How can a binder grip a surface where water-loving charges sit beside oily side chains? The site considered here, on a Fur family transcriptional regulator from Bacteroidales, poses that problem with a largely helical mix of lysines, arginines and nonpolar residues.

Target sequence: MNNIIRIFASAMDEELCVKLLQQHGIKPTSNRILVVKALAEEEHPSSISELEKTILTIDKSGIFRSLMVLRKHHLVHSLEDGDGVVKYELCYSHDEDEDDDIHVHFYCERCHRVFCLHDLPIPQVELPEGYAMKTINYMVKGICPECSRRNSR

Starting nanobody sequence: EVQLVESGGGLVQPGGSLRLSCAASGFTSGEYIYSWVRQAPGKGLEWVAVILSIIGDKDYVDSVKGRFTISRDNAKKSLYLQMNSLRAEDTAVYYCARDRVNDDSDDSYMDVRGQGTLVTVSS

Predicted complex (target, then binder):
């Protein structure tokens, strides 16, 4: 198992963020460090608006530009939640190649969080002749275990 | 080679509206960021609006929020800026731009920019 730098939930220091950025070939600028720190402290994918509320020193444009760099270097992937809002989360891969969209995402219709179900393979998709697949985003919608327990009981 | 051509500028009274258009030629993909920027007389470039996807992320500088709307028509390869409730401080040359991710800094970098279209808001 790769010793992925596990960011402690209660504290995220700058040195760990810098190392994570460097592992992906990303120059660790101030904005990029702040965005990585905010993403690492969240347990679910975050929108730009949610990150803006957390990162008080960067406007949406600065957050967006940082996310584009992080996504280009495969440290972050994006997905659209069940309400059409684009969300971002850290990829826990050391590989600089694109590996987003290889797992199932789950959208909870109750809490509106997106979960990555890393152990579930995406079903094989057969495309008609002449179509070439570039990427796939497989989203399951439903009620997450946490919301099922709360609302059922 | 990508070319961006703006149109729709002109003279308008305060409180009026204009719709700017940006026609793009020679490109096929949405892998770039397209935006509107403006340059007021004697000032530097100011980012105004950005759009990432047809249905997704749009963002605006605070001074135009609620008054300006950016949109994109992929079939027509066009970018639009609907400007409502115009004010004197909106007077500027407006450019549509393609923004390139800058690996070296947090600053924006426009790799393609049009010639601009002048918007004058005056009574």
């Amino acid at each position: 198992m790769n010793n992925i730098i596990r960011i402690f939930a209660s504290a995220m220091d700058e040195e760990l963020c810098v190392k994570l950025l460097q592992q992906h070939g990303i120059k660790p600028t101030s904005n990029r460090i702040l965005v990585v720190k905010a993403l690492a402290e969240e347990e679910h994918p975050s929108s730009i608006s949610e990150l803006e509320k957390t990162i008080l020193t960067i406007d949406k444009s600065g957050i967006f530009r940082s996310l584009m760099v992080l996504r280009k270097h495969h440290l972050v992937h994006s997905l659209e939640d069940g309400d059409g809002v684009v969300k971002y989360e850290l990829c826990y891969s050391h590989d600089e190649d694109e590996d987003d969209d290889i797992h199932v995402h789950f959208y909870c219709e109750r809490c509106h969080r997106v979960f990555c179900l890393h152990d579930l393979p995406i079903p094989q998709v057969e495309l008609p002749e002449g179509y070439a697949m570039k990427t796939i985003n497989y989203m399951v919608k439903g009620i997450c275990p946490e919301c099922s327990r709360r609302n059922s009981r | 080679e990508v070319q961006l051509v703006e149109s729709g500028g002109g003279l308008v009274q305060p409180g009026g509206s204009l719709r700017l258009s940006c026609a793009a030629s020679g490109f096929t993909s949405g892998e770039y960021i397209y935006s509107w920027v403006r340059q007021a007389p004697g000032k530097g470039l100011e980012w105004v609006a950005v759009i990432l996807s047809i249905i997704g992320d749009k963002d605006y500088v605070d001074s135009v929020k609620g008054r300006f709307t950016i949109s994109r028509d992929n079939a027509k390869k066009s970018l639009y800026l609907q400007m409502n409730s115009l004010r004197a401080e909106d007077t500027a040359v407006y450019y549509c731009a393609r923004d390139r991710v800058n690996d070296d800094s947090d600053d924006s970098y426009m790799d393609v920019r049009g010639q601009g279209t002048l918007v004058t808001v005056s009574s």

Every structure and outcome below comes from computer prediction, with nothing measured in a laboratory. Each step makes substitutions in the reference, the best binder so far, and is judged against it. Numbering is sequential along each chain, not by an antibody scheme; CDR1, CDR2 and CDR3 are the nanobody's binding loops.

## Step 1: Two acids become amides

Is p.Asp99Gln with p.Asp106Asn predicted to be better, worse or tied?

Result: Worse. In the reference's CDR3, Asp99 forms a salt bridge with target Arg65, and Asp106 hydrogen-bonds to target Thr29 and the Asn31 backbone. The variant cannot be placed reliably, so lost charge is only a plausible explanation.

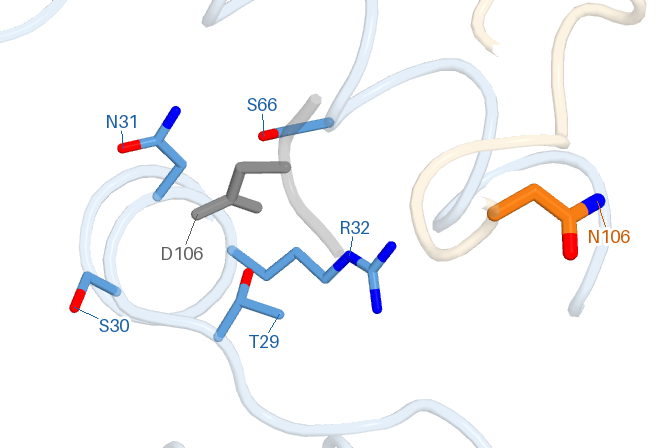
The p.Asp106Asn substitution is overlaid on the reference pose, old side chain gray and new orange, with target Thr29, Ser30 and Asn31 in blue. Here and below, any dashes link polar atoms that lie close in one sampled model; the description keeps to bonds found in a majority of the models.

## Step 2: Three conservative swaps

Does combining p.Ile33Leu, p.Asp99Glu and p.Val101Leu at least match the reference's predicted binding?

Result: Yes, it surpasses it and becomes the reference. In CDR1, Leu33 keeps target Phe64 but loses Met68. In CDR3, Glu99 preserves the bridge to target Arg65, while Leu101 adds Arg65 to its contacts with Met68 and Val69. Longer reach may help, though no substitution is isolated.

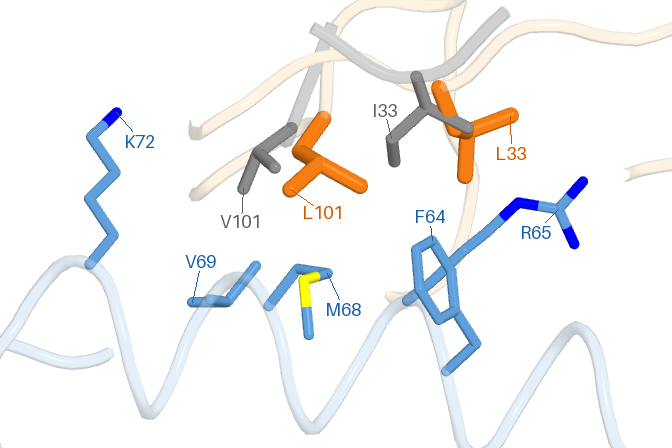
Here p.Val101Leu and p.Ile33Leu appear with target Phe64, Arg65, Met68 and Val69.

## Step 3: Moving a branch

Does p.Ile55Leu improve predicted binding?

Result: Yes, and it is carried forward. This CDR2 side chain shifts from target Glu80 to Arg71. Binder Asp57 gains a hydrogen bond to target Tyr88, while binder Ser108 loses one to target Arg65. Leucine's shape may seat the loop better.

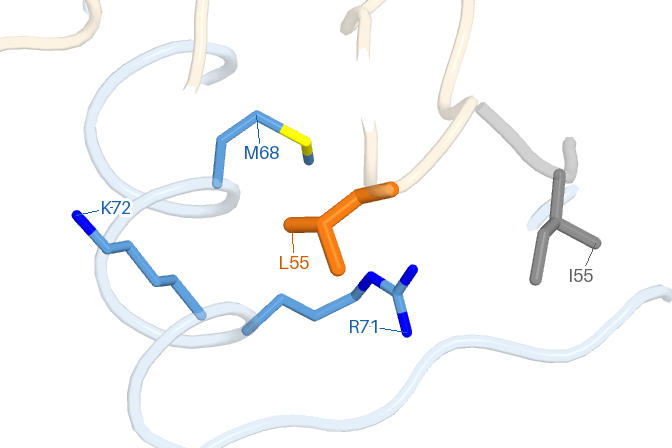
For p.Ile55Leu, the old binder overlays the new pose near target Met68 and Arg71.

## Step 4: Two glutamates and a proline

Do p.Tyr34Glu, p.Asp103Glu and p.Ser108Pro send predicted binding up or down, or leave it flat?

Result: Down. In CDR3, Glu103 keeps its bonds to target Arg32 and Lys72, adding packing and a hydrogen bond to His73; Pro108 still touches target Arg65. Binder position 34 has no steady contact either way, but binder Asp59 and Tyr60 lose contacts with target Lys60. Altered loop shape might be responsible.

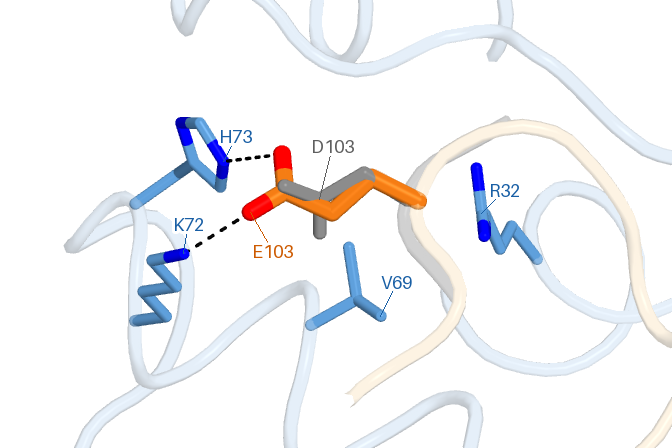
Target Arg32, Lys72 and His73 are drawn around p.Asp103Glu.

## Step 5: An acid becomes leucine

Is p.Asp104Leu better, worse or a tie in the prediction?

Result: A tie, so the reference stays. Both versions of this CDR3 residue make a backbone hydrogen bond with target Lys27, suggesting that the side chain matters little.

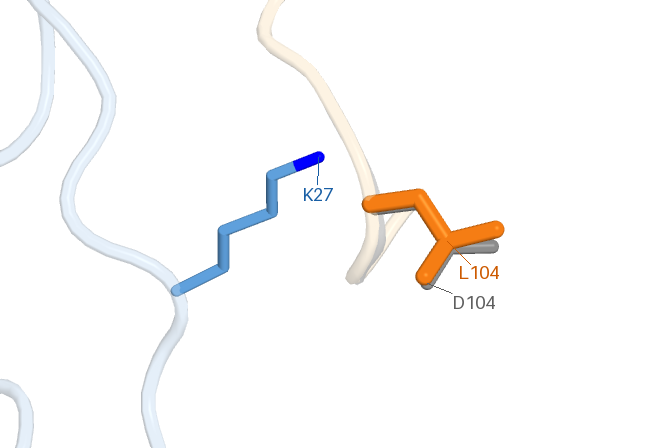
Target Lys27 appears beside p.Asp104Leu.

## Step 6: Reversing a charge

Is p.Asp103Arg expected to bind at least as well as the reference?

Result: No, it falls short. The backbone bond to target Arg32 survives and a hydrogen bond to His73 appears, but the Lys72 salt bridge gives way to neighbouring positive charges. Repulsion is the likely cost.

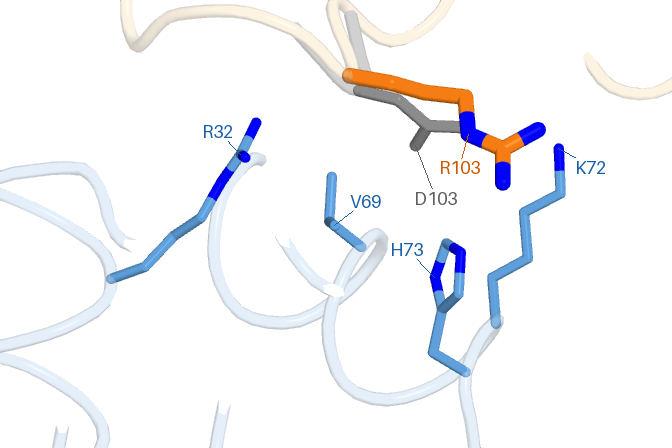
Here p.Asp103Arg is shown with target Arg32, Lys72 and His73.

## Step 7: Redistributing acids

Do p.Asp57Ile, p.Asp59Asn and p.Asn102Asp together improve modelled binding?

Result: No, they bring a large regression. The reference's CDR2 aspartates, 57 and 59, form salt bridges with target Arg71 and Lys60 respectively, and its CDR3 Asn102 makes a backbone bond with target Arg32. Losing the bridges may hurt, but the variant has no trustworthy pose.

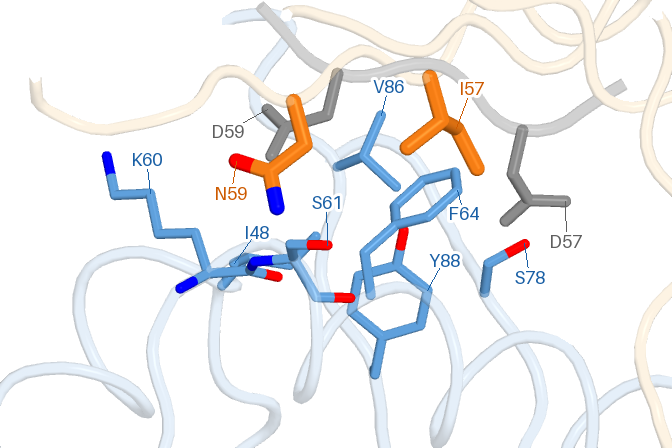
Target Lys60, Phe64 and Tyr88 accompany p.Asp57Ile and p.Asp59Asn.

## Step 8: Isoleucine and tyrosine

With p.Asp57Ile and p.Leu101Tyr, is predicted binding up, down or flat?

Result: Far down, again without a reliable pose. Binder Leu101 normally rests on target Met68 and Val69, where tyrosine may be too bulky. Suspicion also falls on p.Asp57Ile, shared with step 7: isoleucine cannot reproduce aspartate's polar bonds to target Arg71 and Tyr88.

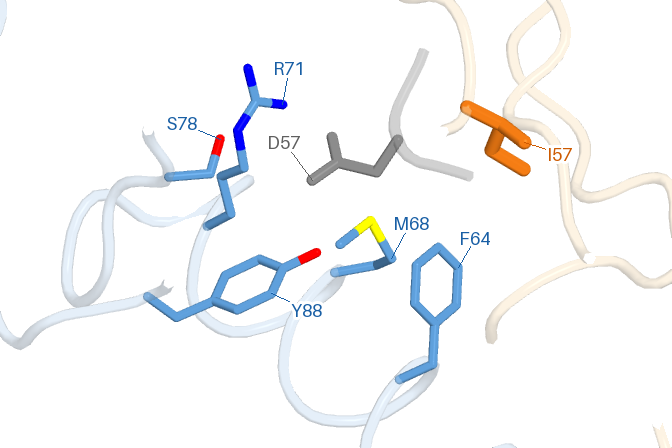
Here p.Asp57Ile appears among target Phe64, Met68, Arg71 and Tyr88.

## Step 9: Histidine and glutamate

Does the prediction rate p.Asp59His with p.Asp103Glu better, worse or tied?

Result: Better, and both enter the reference. Binder His59 gives up a salt bridge but stays against target Ile48, Lys60 and Phe64. Binder Glu103 keeps its bridge to target Lys72, now also packing there and hydrogen-bonding to His73. That reach may help, although it is not enough in step 4's combination.

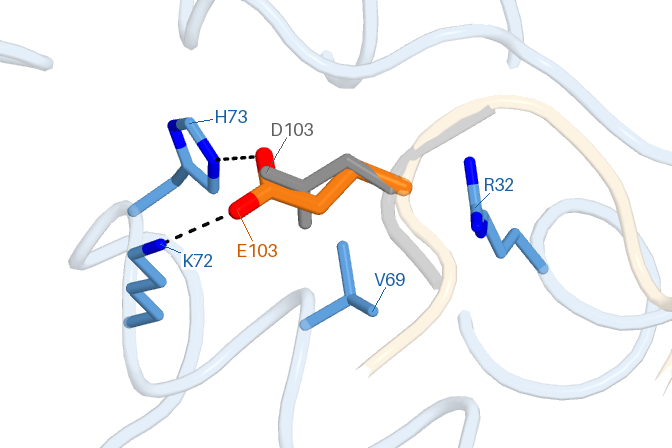
The p.Asp103Glu substitution is drawn with target Arg32, Lys72 and His73.

## Step 10: Along CDR3

Do p.Leu101Ile, p.Glu103Arg and p.Ser105Asp keep predicted binding at least level?

Result: No, it drops. Binder Arg103 loses target Lys72 and His73, while binder Ile101 trades target Met68 for Lys72. Binder Asp105 retains the backbone bond to target Arg32. Step 6 points to the charge reversal as a contributor.

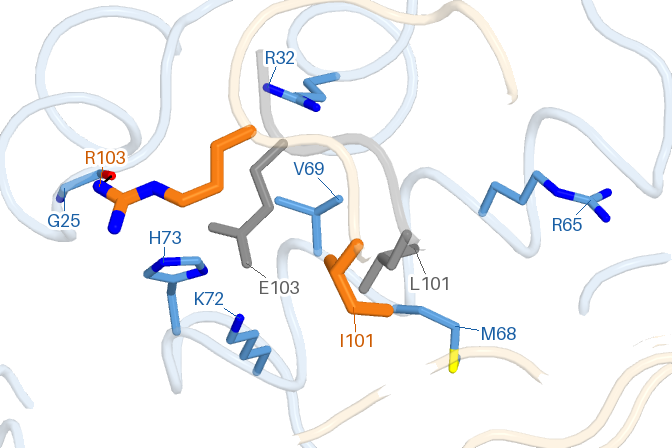
Target Met68, Val69, Lys72 and His73 appear with p.Glu103Arg and p.Leu101Ile.

## Step 11: Two leucines turn polar

Is p.Leu33Thr with p.Leu55Glu a predicted improvement?

Result: No, it is far worse. Binder Thr33 loses target Phe64, and binder Glu55 exchanges packing against target Met68 for an Arg71 salt bridge. Neither that bridge nor binder His59's new contacts with target Val86 and Tyr88 seem to repay the lost nonpolar cover.

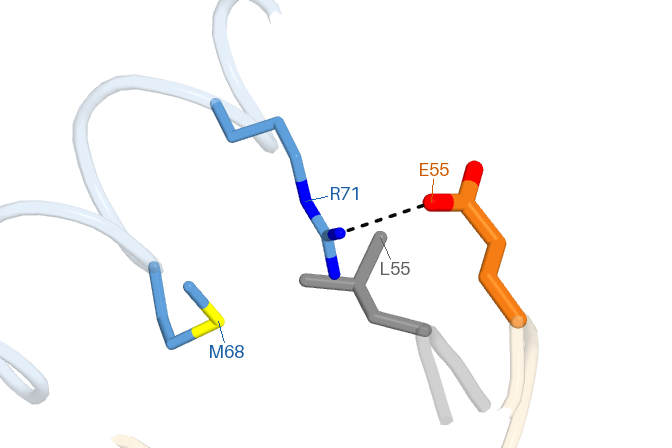
Here p.Leu55Glu sits near target Met68 and Arg71.

## Step 12: Larger side chains

Is computed binding up, down or flat with p.His59Arg and p.Glu103Tyr?

Result: Sharply down. Binder Arg59 leaves target Ile48, Lys60 and Phe64, merely grazing the target's Asp59 and Ser61. Binder Tyr103 lies against target Val69, Lys72 and His73 but cannot form a salt bridge. Either loss could matter.

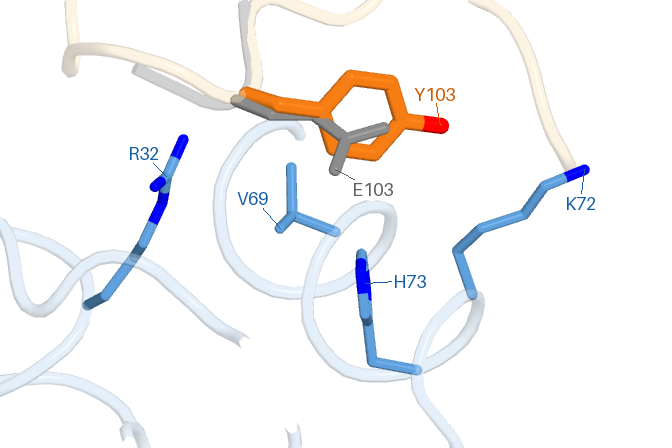
Target Val69, Lys72 and His73 are shown around p.Glu103Tyr.

## Step 13: A smaller residue in CDR2

Is p.Leu52Ser predicted to win, lose or tie?

Result: It ties and is not kept. Binder Ser52 loses target Phe64 but retains Met68. Other binder residues touching Phe64 may make this leucine dispensable.

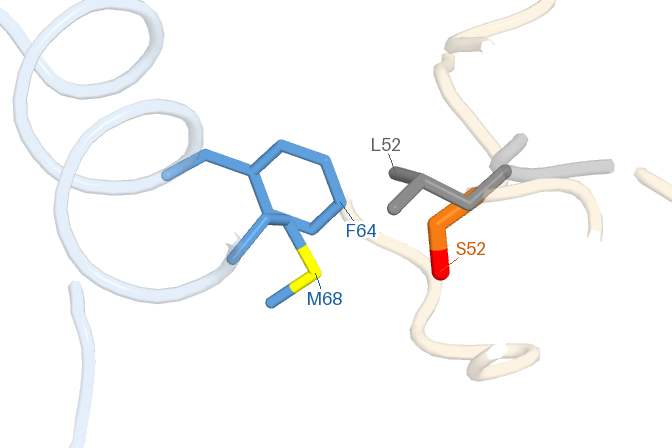
Target Phe64 and Met68 accompany p.Leu52Ser.

## Step 14: Arginine and serine

Does p.Glu99Arg with p.Asn102Ser reach the reference's predicted binding?

Result: No, it falls far short. Binder Arg99 puts a positive charge beside target Arg65, presumably turning attraction into repulsion. Binder Ser102 keeps the backbone bond to target Arg32, but may still share the blame.

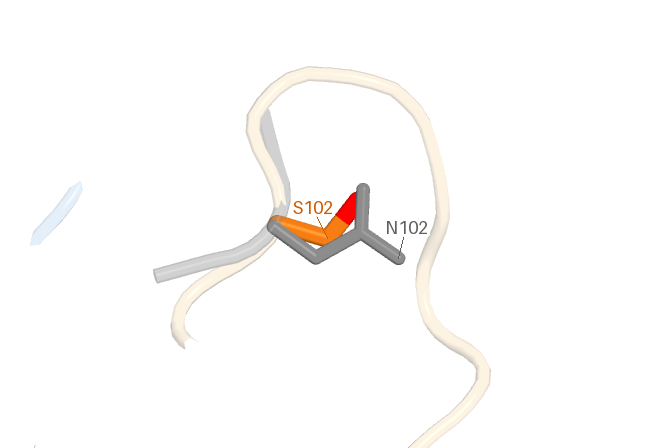
The p.Asn102Ser substitution appears with no target residue close enough to draw.

## Step 15: Asparagine to threonine

Does p.Asn102Thr alone improve expected binding?

Result: No, it is a large setback. The backbone bond to target Arg32 persists, so the contacts do not explain this. Asparagine may support a loop conformation that branched threonine disfavours.

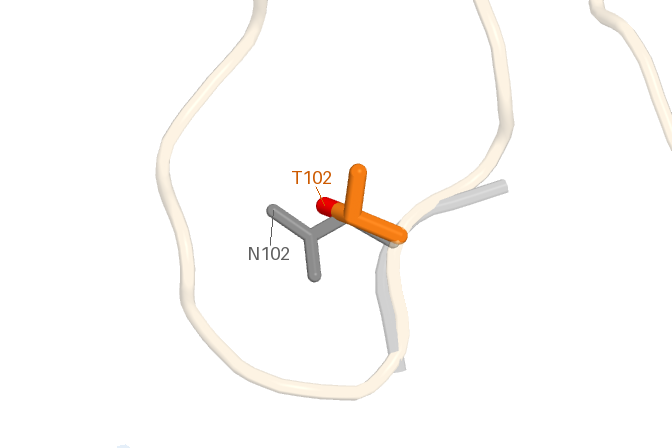
Here p.Asn102Thr is shown without any nearby target residue.

## Step 16: Neighbours in CDR3

Up, down or flat: where do p.Leu101Val and p.Asn102Phe leave predicted binding?

Result: Far down. Binder Val101 touches target Arg65 and Met68 but loses Val69, while binder Phe102 retains the backbone bond to target Arg32. Every variant lacking Asn102 fares much worse, consistent with a structural role.

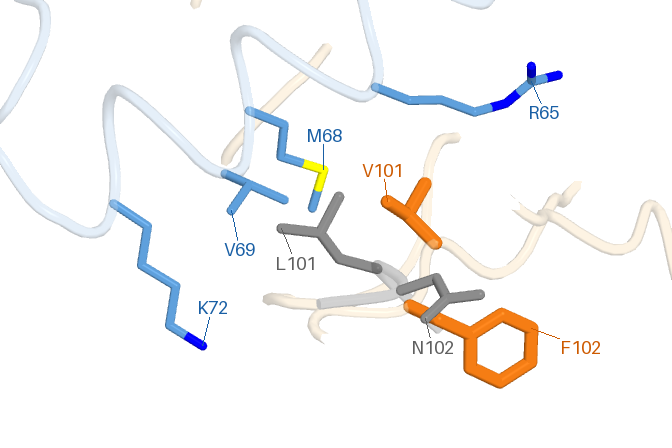
Target Arg65, Met68 and Val69 are drawn with p.Leu101Val and p.Asn102Phe.

## Step 17: Two glutamines and an acid

Are p.Leu55Gln, p.Asp104Gln and p.Ser108Glu together predicted to be better, worse or tied?

Result: Worse. Binder Gln55 swaps packing against target Met68 for an Arg71 hydrogen bond, and binder Gln104 turns a glancing contact with target Lys27 into a backbone bond. Binder Glu108 bonds to target Arg65 and Ser61 but approaches the target's negative Asp59. Lost packing or repulsion may outweigh the new bonds.

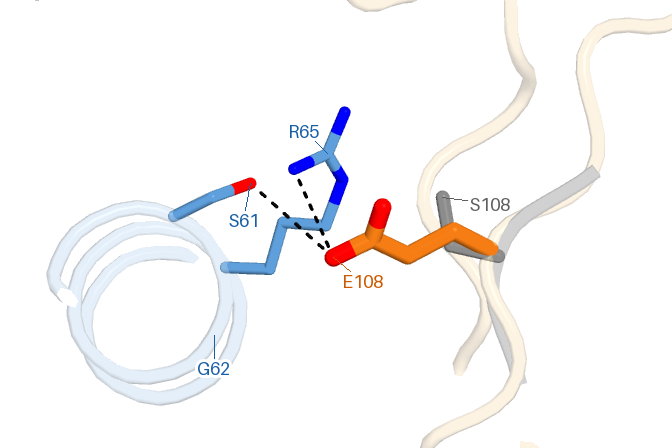
Here p.Ser108Glu appears with target Ser61, Gly62 and Arg65.

## What this target wants

The best design is the one from step 9, carrying p.Ile33Leu, p.Ile55Leu, p.Asp59His, p.Asp99Glu, p.Val101Leu and p.Asp103Glu. It is predicted to bind far better than the start, with moderate confidence in its interface.

Final sequence: EVQLVESGGGLVQPGGSLRLSCAASGFTSGEYLYSWVRQAPGKGLEWVAVILSILGDKHYVDSVKGRFTISRDNAKKSLYLQMNSLRAEDTAVYYCARERLNEDSDDSYMDVRGQGTLVTVSS

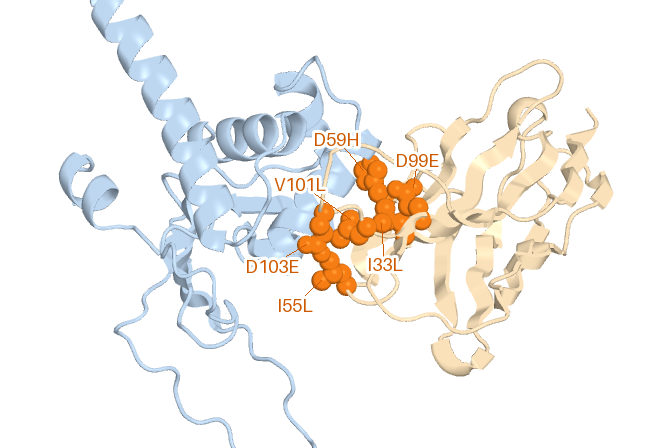
The final complex shows the target in pale blue and the binder in pale orange, with side chains that differ from the start as orange spheres.

The predictions favour acids at binder positions 57, 99 and 103, facing target Arg71, Arg65 and Lys72 respectively. They also favour leucines at 33, 55 and 101 over target Phe64, Met68 and Val69, with binder His59 packed alongside. Among the retained substitutions, only p.Ile55Leu is tested alone.

They support keeping binder Asn102 and, less certainly, Asp106, in the stretch that hydrogen-bonds to target residues 29 to 32. Binder positions 52 and 104 each tolerate a very different side chain. The changes to avoid, by these predictions, are arginine facing the target's positive charges, polar replacements for the leucines at 33 and 55, and removal of Asp57 or Asn102.